Client: The binder covers a strand of the target, an attachment protein from Xanthomonadaceae, along with neighbouring loops and helices.

The target is: MTSLPTDALVVIADGEGARLFRNRGKGGAVSLHQVDLLELMNMNDDGPAGSMPGESSGRQIDEATFAKQLAKGLNDSALKQQYTHVVLVADPVTLGRMRPLLHKETTQRIVAEIGKDLTNSRLEAIEQVLAAA

The starting 84-residue minibinder is: GIEEVSFEELERGEVPEELSRLLSREEIRRIVEAIRRKVARQPIDPSVMQVFLFVRGRIVSIRLLLRDEEGLLQFRRFIVDPSQ

Folding the sequences together gives this model.
């Protein structure tokens, strides 16, 4: 992308977690400020239960549920016109799980998809990735 | 349902009645240990870590709202089987 728009929503995620920011930088600068996570998280989701087979299949189901949660949050917010531009930054598996679940109103607002898991990165490193993209 | 508890209360085993009906004291200790392992490589301020537990039979979904060393809020979720 040529530059990150001011007020762009920035989603940093993997299968286990998420961080949300708005870009407050002007004139093409990147300066991320955190936004509230709770409205995008479904606290009553139907993750794995009971005697589910193996830890790895329970994890895969839980991660797929989380990706659905993120996609739903982005779709609902796009339909309410709560953001104009979004950058999705997530590992390729999470991006792949989200993509078929995104409403056209969300996909029309995507300015970039970056296939990296930056959820544990320092803010400066995330800003550098976004500035170089 | 989801049961919210502070991490400090969970560490002491001082949990809501709903959780005490669903989880033994030993299972609660194992959940605490799992949370500690999940966050071990991050400097975490426990006074602002909120823990949400969703008990589904033997599986517990753990959701954390926590602040990292930069003071930035993060959401984490993972599952455990505290009976093992």
């Amino acid at each position: 992308m040529t530059s990150l728009p001011t007020d762009a929503l920035v989603v940093i995620a993997d299968g286990e977690g998420a961080r949300l920011f708005r870009n407050r930088g002007k004139g093409g600068a990147v300066s991320l400020h955190q936004v509230d996570l709770l409205e995008l998280m479904n606290m009553n989701d139907d993750g794995p239960a009971g005697s589910m087979p193996g830890e790895s299949s329970g994890r895969q189901i839980d991660e797929a549920t989380f990706a659905k949660q993120l996609a739903k949050g982005l779709n609902d917010s796009a339909l309410k016109q709560q953001y104009t531009h979004v950058v999705l930054v997530a590992d390729p598996v999470t991006l792949g799980r989200m993509r078929p679940l995104l409403h056209k109103e969300t996909t029309q607002r995507i300015v970039a998809e970056i296939g990296k898991d930056l959820t544990n990165s320092r803010l400066e490193a995330i800003e550098q990735v976004l500035a170089a993209a | 349902g989801i049961e919210e508890v502070s991490f400090e209360e969970l560490e002491r085993g001082e949990v809501p009645e709903e959780l005490s009906r669903l989880l033994s004291r030993e299972e609660i200790r194992r959940i605490v240990e799992a949370i500690r392992r999940k966050v071990a490589r991050q400097p975490i301020d426990p006074s602002v870590m909120q823990v949400f537990l969703f008990v589904r039979g033997r599986i517990v979904s753990i959701r954390l709202l926590l602040r990292d060393e930069e003071g930035l809020l993060q959401f984490r979720r993972f599952i455990v089987d505290p009976s093992q």

Consultant: Every structure and outcome here is predicted, not measured. Edited residues are the binder's, and their partners are the target's. Each round is compared with the reference, the best design so far, which only an improvement replaces.

Client: Asp68, on the binder's third strand, forms a salt bridge with Arg19. After D68E, is binding more or less avid?

Consultant: Less avid, the prediction says. No reliable pose emerges. The charge is preserved, so side-chain length probably matters.

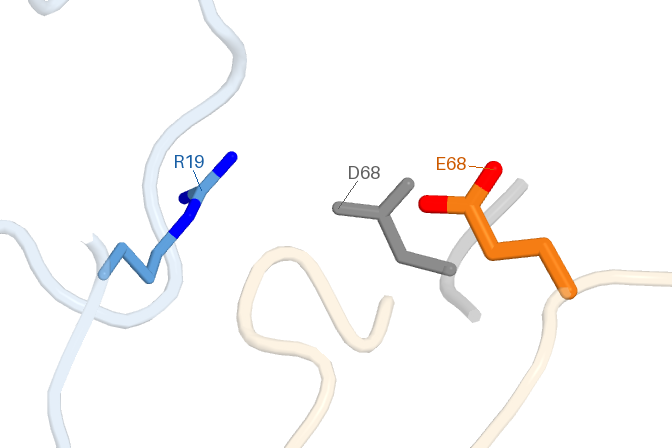
D68E near Arg19, with the old side chain gray, the new one orange and target residues blue. These views use one predicted model apiece and draw its polar contacts as dashes; the text follows the consensus of the predictions, so the two can differ.

Client: Helical Val32 has no steady partner, while second-strand Arg56 bonds to Asp46 and the Gly47 backbone. Is the V32T, R56D variant a weaker or stronger partner?

Consultant: Far weaker, as modelled. Its placement becomes uncertain, and the two edits' effects cannot be separated.

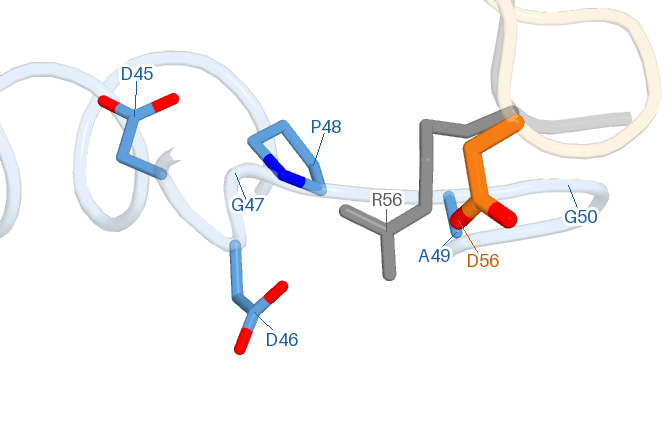
R56D beside target Asp46 and Gly47.

Client: Loop residue Gly57 grazes Gly50. Would G57Q be a gain or a loss?

Consultant: Neither is predicted, so the reference stays. Glutamine only brushes Ser51, suggesting a peripheral position.

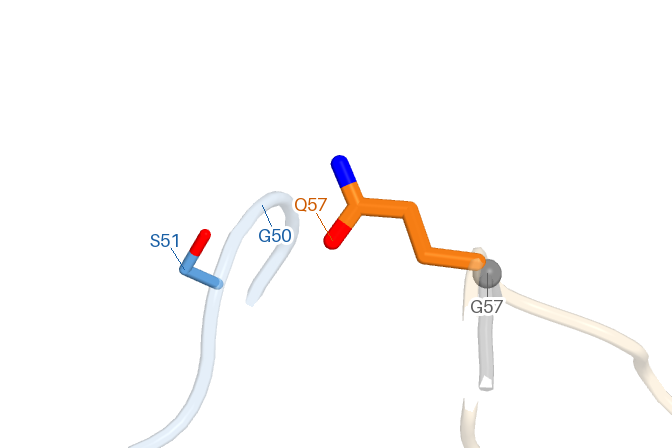
G57Q near target Gly50 and Ser51.

Client: Gln42, in a loop, hydrogen-bonds to Asn120. What is the expected outcome of Q42L?

Consultant: Probably improved binding, and this becomes the reference. Leucine hardly reaches Asn120, so the bond seems dispensable, but the contacts don't explain the gain.

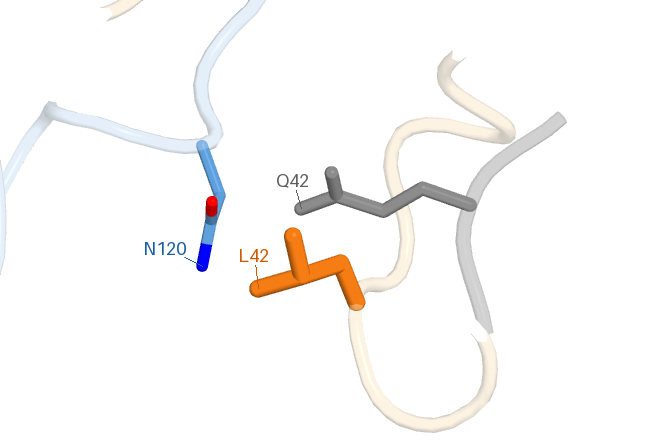
Q42L near target Asn120.

Client: Fourth-strand Leu73 rests against Gln34 and bonds to it through the backbone. Does L73Q bind more or less avidly?

Consultant: Much less avidly, by prediction, with no dependable pose. Glutamine could make the same backbone bond, so leucine's hydrophobic side chain likely matters.

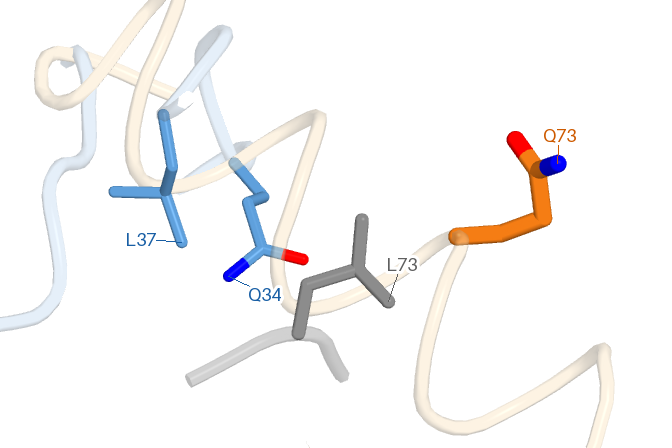
L73Q near target Gln34 and Leu37.

Client: Arg76, on that strand, hydrogen-bonds to Asn120. Is R76P a weaker or stronger partner?

Consultant: Far weaker, it appears from the model, which cannot place it confidently. Proline lacks both arginine's reach and a backbone NH, and probably distorts the strand.

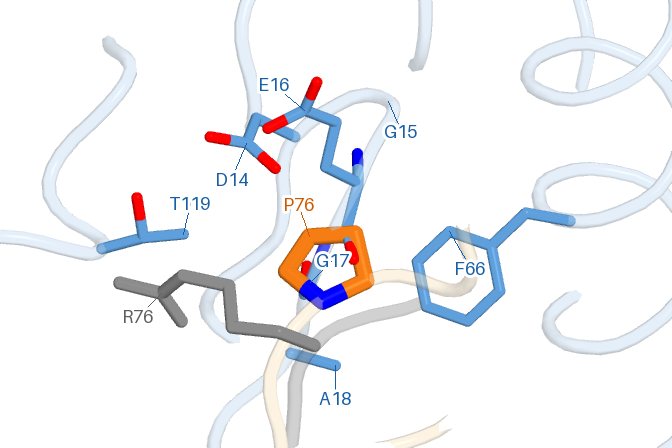
R76P near target Glu16, Gly17 and Ala18.

Client: Back to Leu73, against Gln34: would L73S be a gain or a loss?

Consultant: A large predicted loss, without a settled pose. Small and larger polar replacements both fare poorly, again pointing to hydrophobic packing.

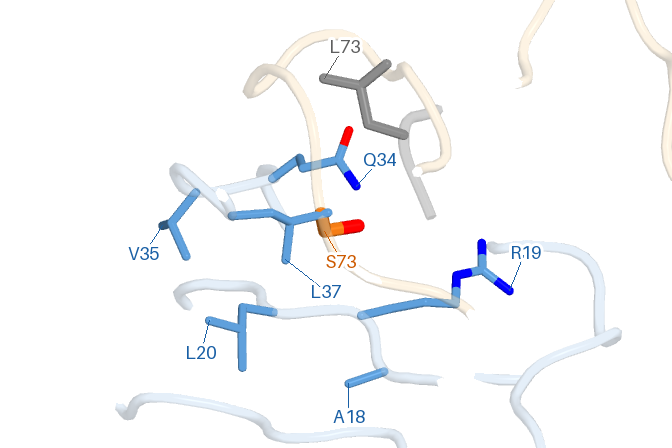
L73S near target Gln34 and Leu37.

Client: Ile2, near the N-terminus, touches Asn42. Fourth-strand Arg77 pairs backbones with Glu16, touches Phe66 and forms salt bridges with Asp45 and Asp62. What is expected of I2P with R77F?

Consultant: Probably improved binding, and both edits carry forward. Proline keeps Asn42, though the binder's Ile44 leaves Asn120. Phenylalanine keeps the backbone bond and lies against Asp62, Thr65, Phe66 and Gln69. A ring covering that helix may outweigh the salt bridges, but neither edit is isolated.

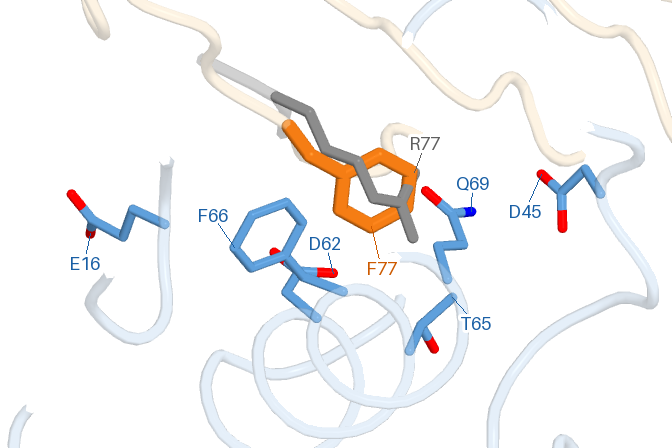
R77F among target Asp62, Thr65, Phe66 and Gln69.

Client: Second-strand Phe54 lies against Asp45. After F54K, is binding more or less avid?

Consultant: Much less avid, as computed. Lysine forms a salt bridge with Asp46, but the binder shifts, losing contacts with Met41, Asn42 and Asn120. One charge pair apparently cannot replace the ring's packing.

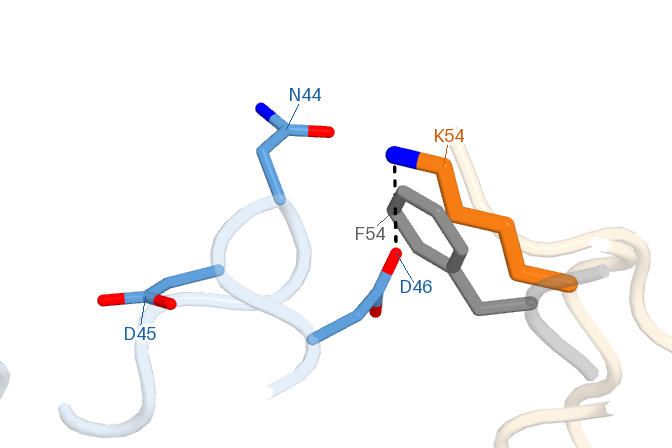
F54K near target Asp45 and Asp46.

Client: Leu42 now skims Glu16, and Phe77 covers the Asp62 to Gln69 helix. Is L42M with F77T a weaker or stronger partner?

Consultant: Far weaker, the prediction suggests. Methionine finds no steady partner, and other contacts rearrange. Threonine keeps the Glu16 backbone bond but touches only Phe66 on the helix. Lost coverage is a plausible cause, though either edit could contribute.

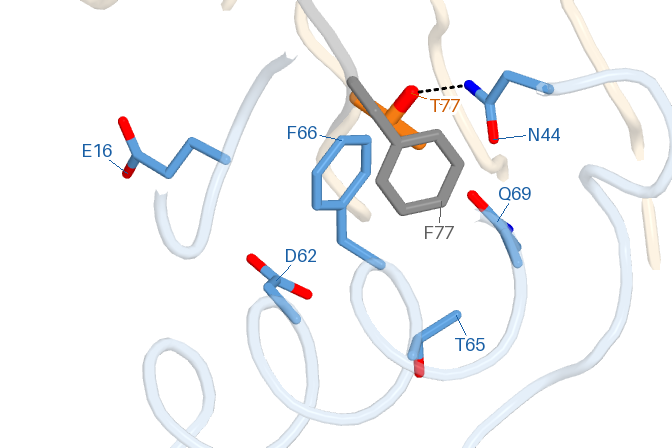
F77T near target Glu16 and Phe66.

Client: Leu73 still contacts Gln34 in this reference. Would L73Q be a gain or a loss here?

Consultant: Again a large predicted loss, with no trustworthy pose. The edits adopted since evidently don't make a polar side chain acceptable.

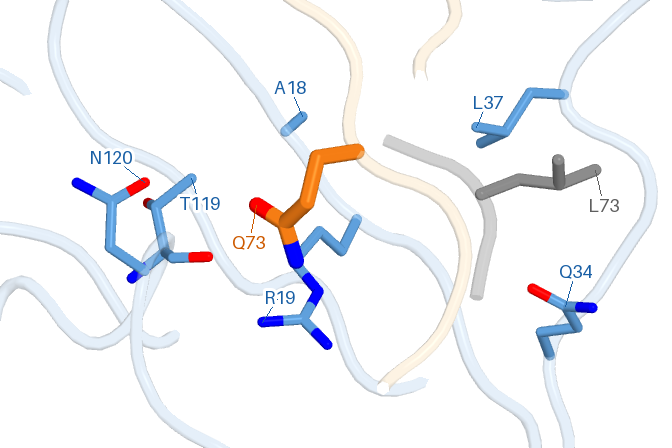
L73Q near target Gln34 and Leu37.

Client: Lys38, on the binder's third helix, forms a salt bridge with Glu16. What is the expected outcome of K38N?

Consultant: Probably diminished binding. Short, neutral asparagine makes no steady contact. The binder's Gln74 takes over from Arg76 in bonding to Asn120, but the new contacts apparently don't repay the lost charge pair.

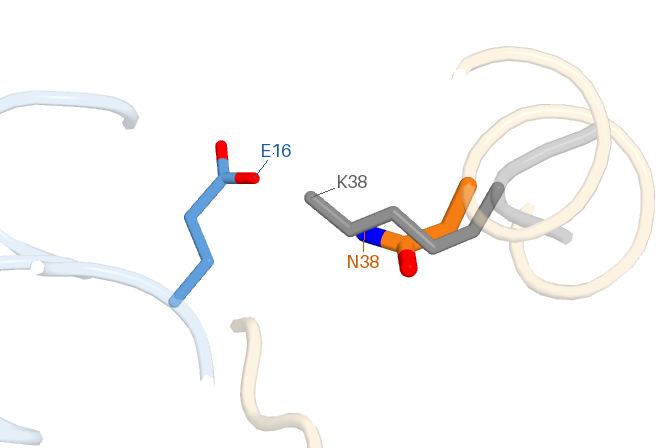
K38N near target Glu16.

Client: Loop residue Glu70 forms a salt bridge with Arg122 and bonds to the Leu123 backbone. Fourth-strand Phe75 pairs backbones with Ala18 and nestles against Leu40, Met41 and Phe66. After E70D with F75R, is binding more or less avid?

Consultant: Much less avid, in the model, and the pose is unresolved. Aspartate may fall short, or arginine may clash with hydrophobic surroundings; this round cannot say which.

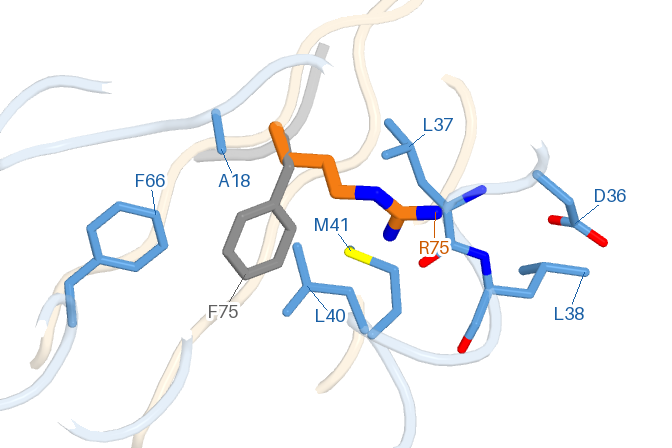
F75R near target Leu40, Met41 and Phe66.

Client: With Phe75 in that same patch, is F75K alone a weaker or stronger partner?

Consultant: Far weaker, by prediction. The binder docks differently, with lysine bonding to Gln34 and Asp36. The original patch seems to disfavor a charged side chain.

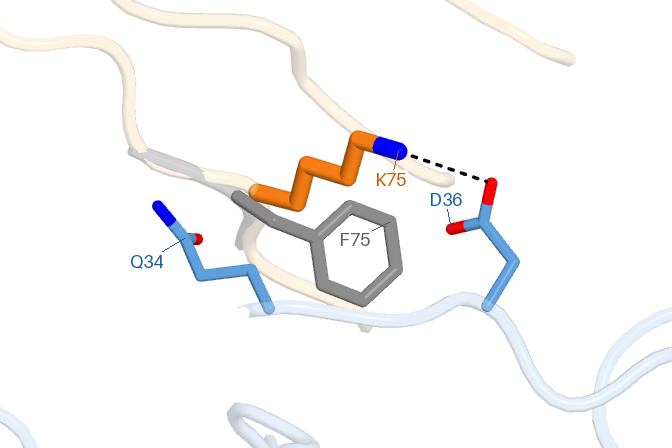
F75K with target Gln34 and Asp36.

Client: Glu70 holds Arg122 and Leu123. Would E70K be a gain or a loss?

Consultant: A large computed loss, with no convincing pose. Lysine likely repels Arg122 and cannot accept a backbone hydrogen bond.

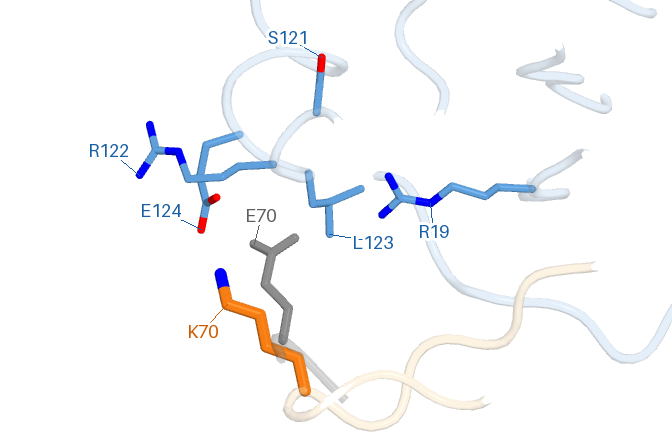
E70K near target Arg122 and Leu123.

Client: Fourth-strand Gln74 leans on Arg19. What is expected of Q74Y?

Consultant: Probably much diminished binding. Tyrosine keeps Arg19 and adds Thr119, so the contacts don't explain the drop.

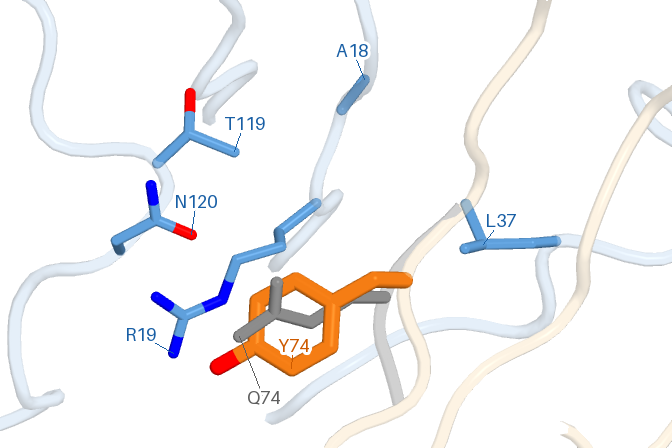
Q74Y near target Arg19 and Thr119.

Client: Third-strand Leu65 touches Leu37. Does L65Y bind more or less avidly?

Consultant: Much less avidly, the model suggests, and its position is uncertain. The bulkier, hydroxyl-bearing ring may not fit where two leucines meet.

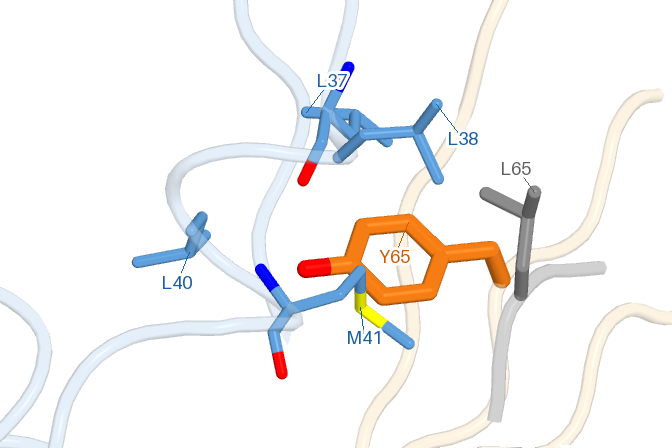
L65Y near target Leu37 and Met41.

Client: Arg56 now bonds to the Asp45 backbone and touches Gly47. Is R56E a weaker or stronger partner?

Consultant: Stronger, as predicted, making it the reference. Glutamate just grazes Pro48, while the binder's Phe54 moves to Gly47 and its Pro2 to Asn44. That resettling may help, but the cause is unclear. Negative charge alone is a doubtful explanation, given the earlier result for R56D with V32T.

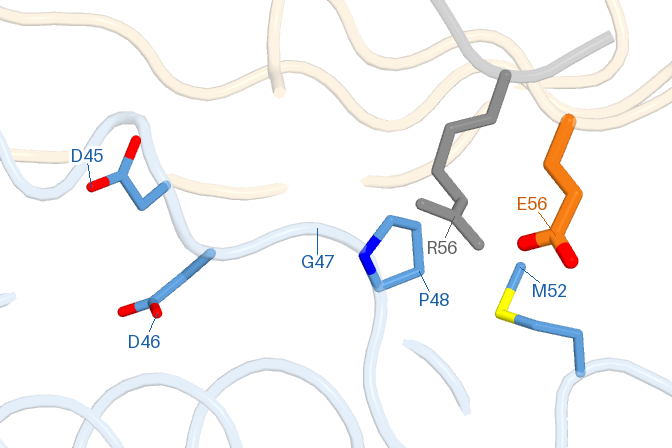
R56E near target Asp45, Gly47 and Pro48.

Client: Glu70 still holds Arg122 and Leu123, and Arg76 bonds to Asn120. Would E70K with R76K be a gain or a loss?

Consultant: A large predicted loss, with no reliable pose. E70K alone already did that, so R76K cannot be judged.

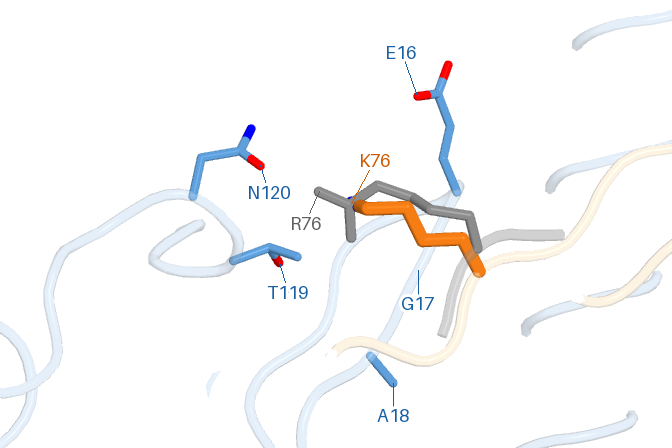
R76K near target Thr119 and Asn120.

Client: Which design is best overall?

Consultant: The one carrying I2P, Q42L, R56E and R77F. It is predicted to bind far better than the start, with a confidently modelled interface.

Its sequence is: GPEEVSFEELERGEVPEELSRLLSREEIRRIVEAIRRKVARLPIDPSVMQVFLFVEGRIVSIRLLLRDEEGLLQFRFFIVDPSQ

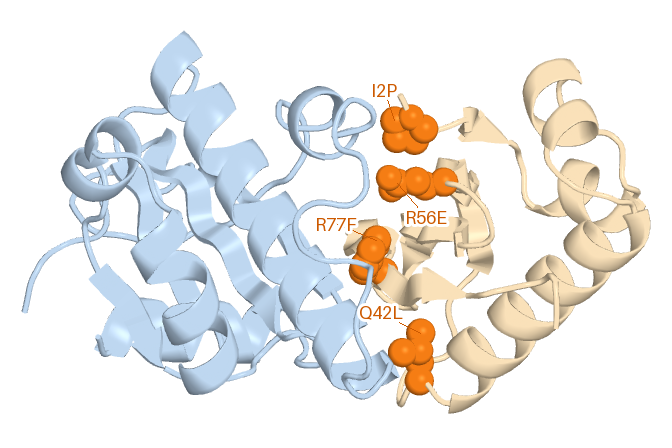
The final complex, with the target pale blue, the binder pale orange and changed side chains as orange spheres.

Client: What does this target want from a binder?

Consultant: The predictions favor a strand whose backbone bonds to the target's Gln34, Ala18 and Glu16 through binder positions 73, 75 and 77. They favor hydrophobic side chains there: leucine at 73 and phenylalanine at 75, both against Met41, and probably phenylalanine at 77, across the Phe66 helix. Around these, they favor the binder's Lys38, Asp68 and Glu70 opposite the target's Glu16, Arg19 and Arg122, and keeping Phe54 on the binder's second strand.

They disfavor polar or charged replacements at 54, 73 and 75, proline at 76, tyrosine at 65 or 74, a longer acid at 68, and removing the charge at 38 or reversing it at 70. Binder positions 42, 56 and 57, which barely reach the target in their edited forms, appear to offer more freedom.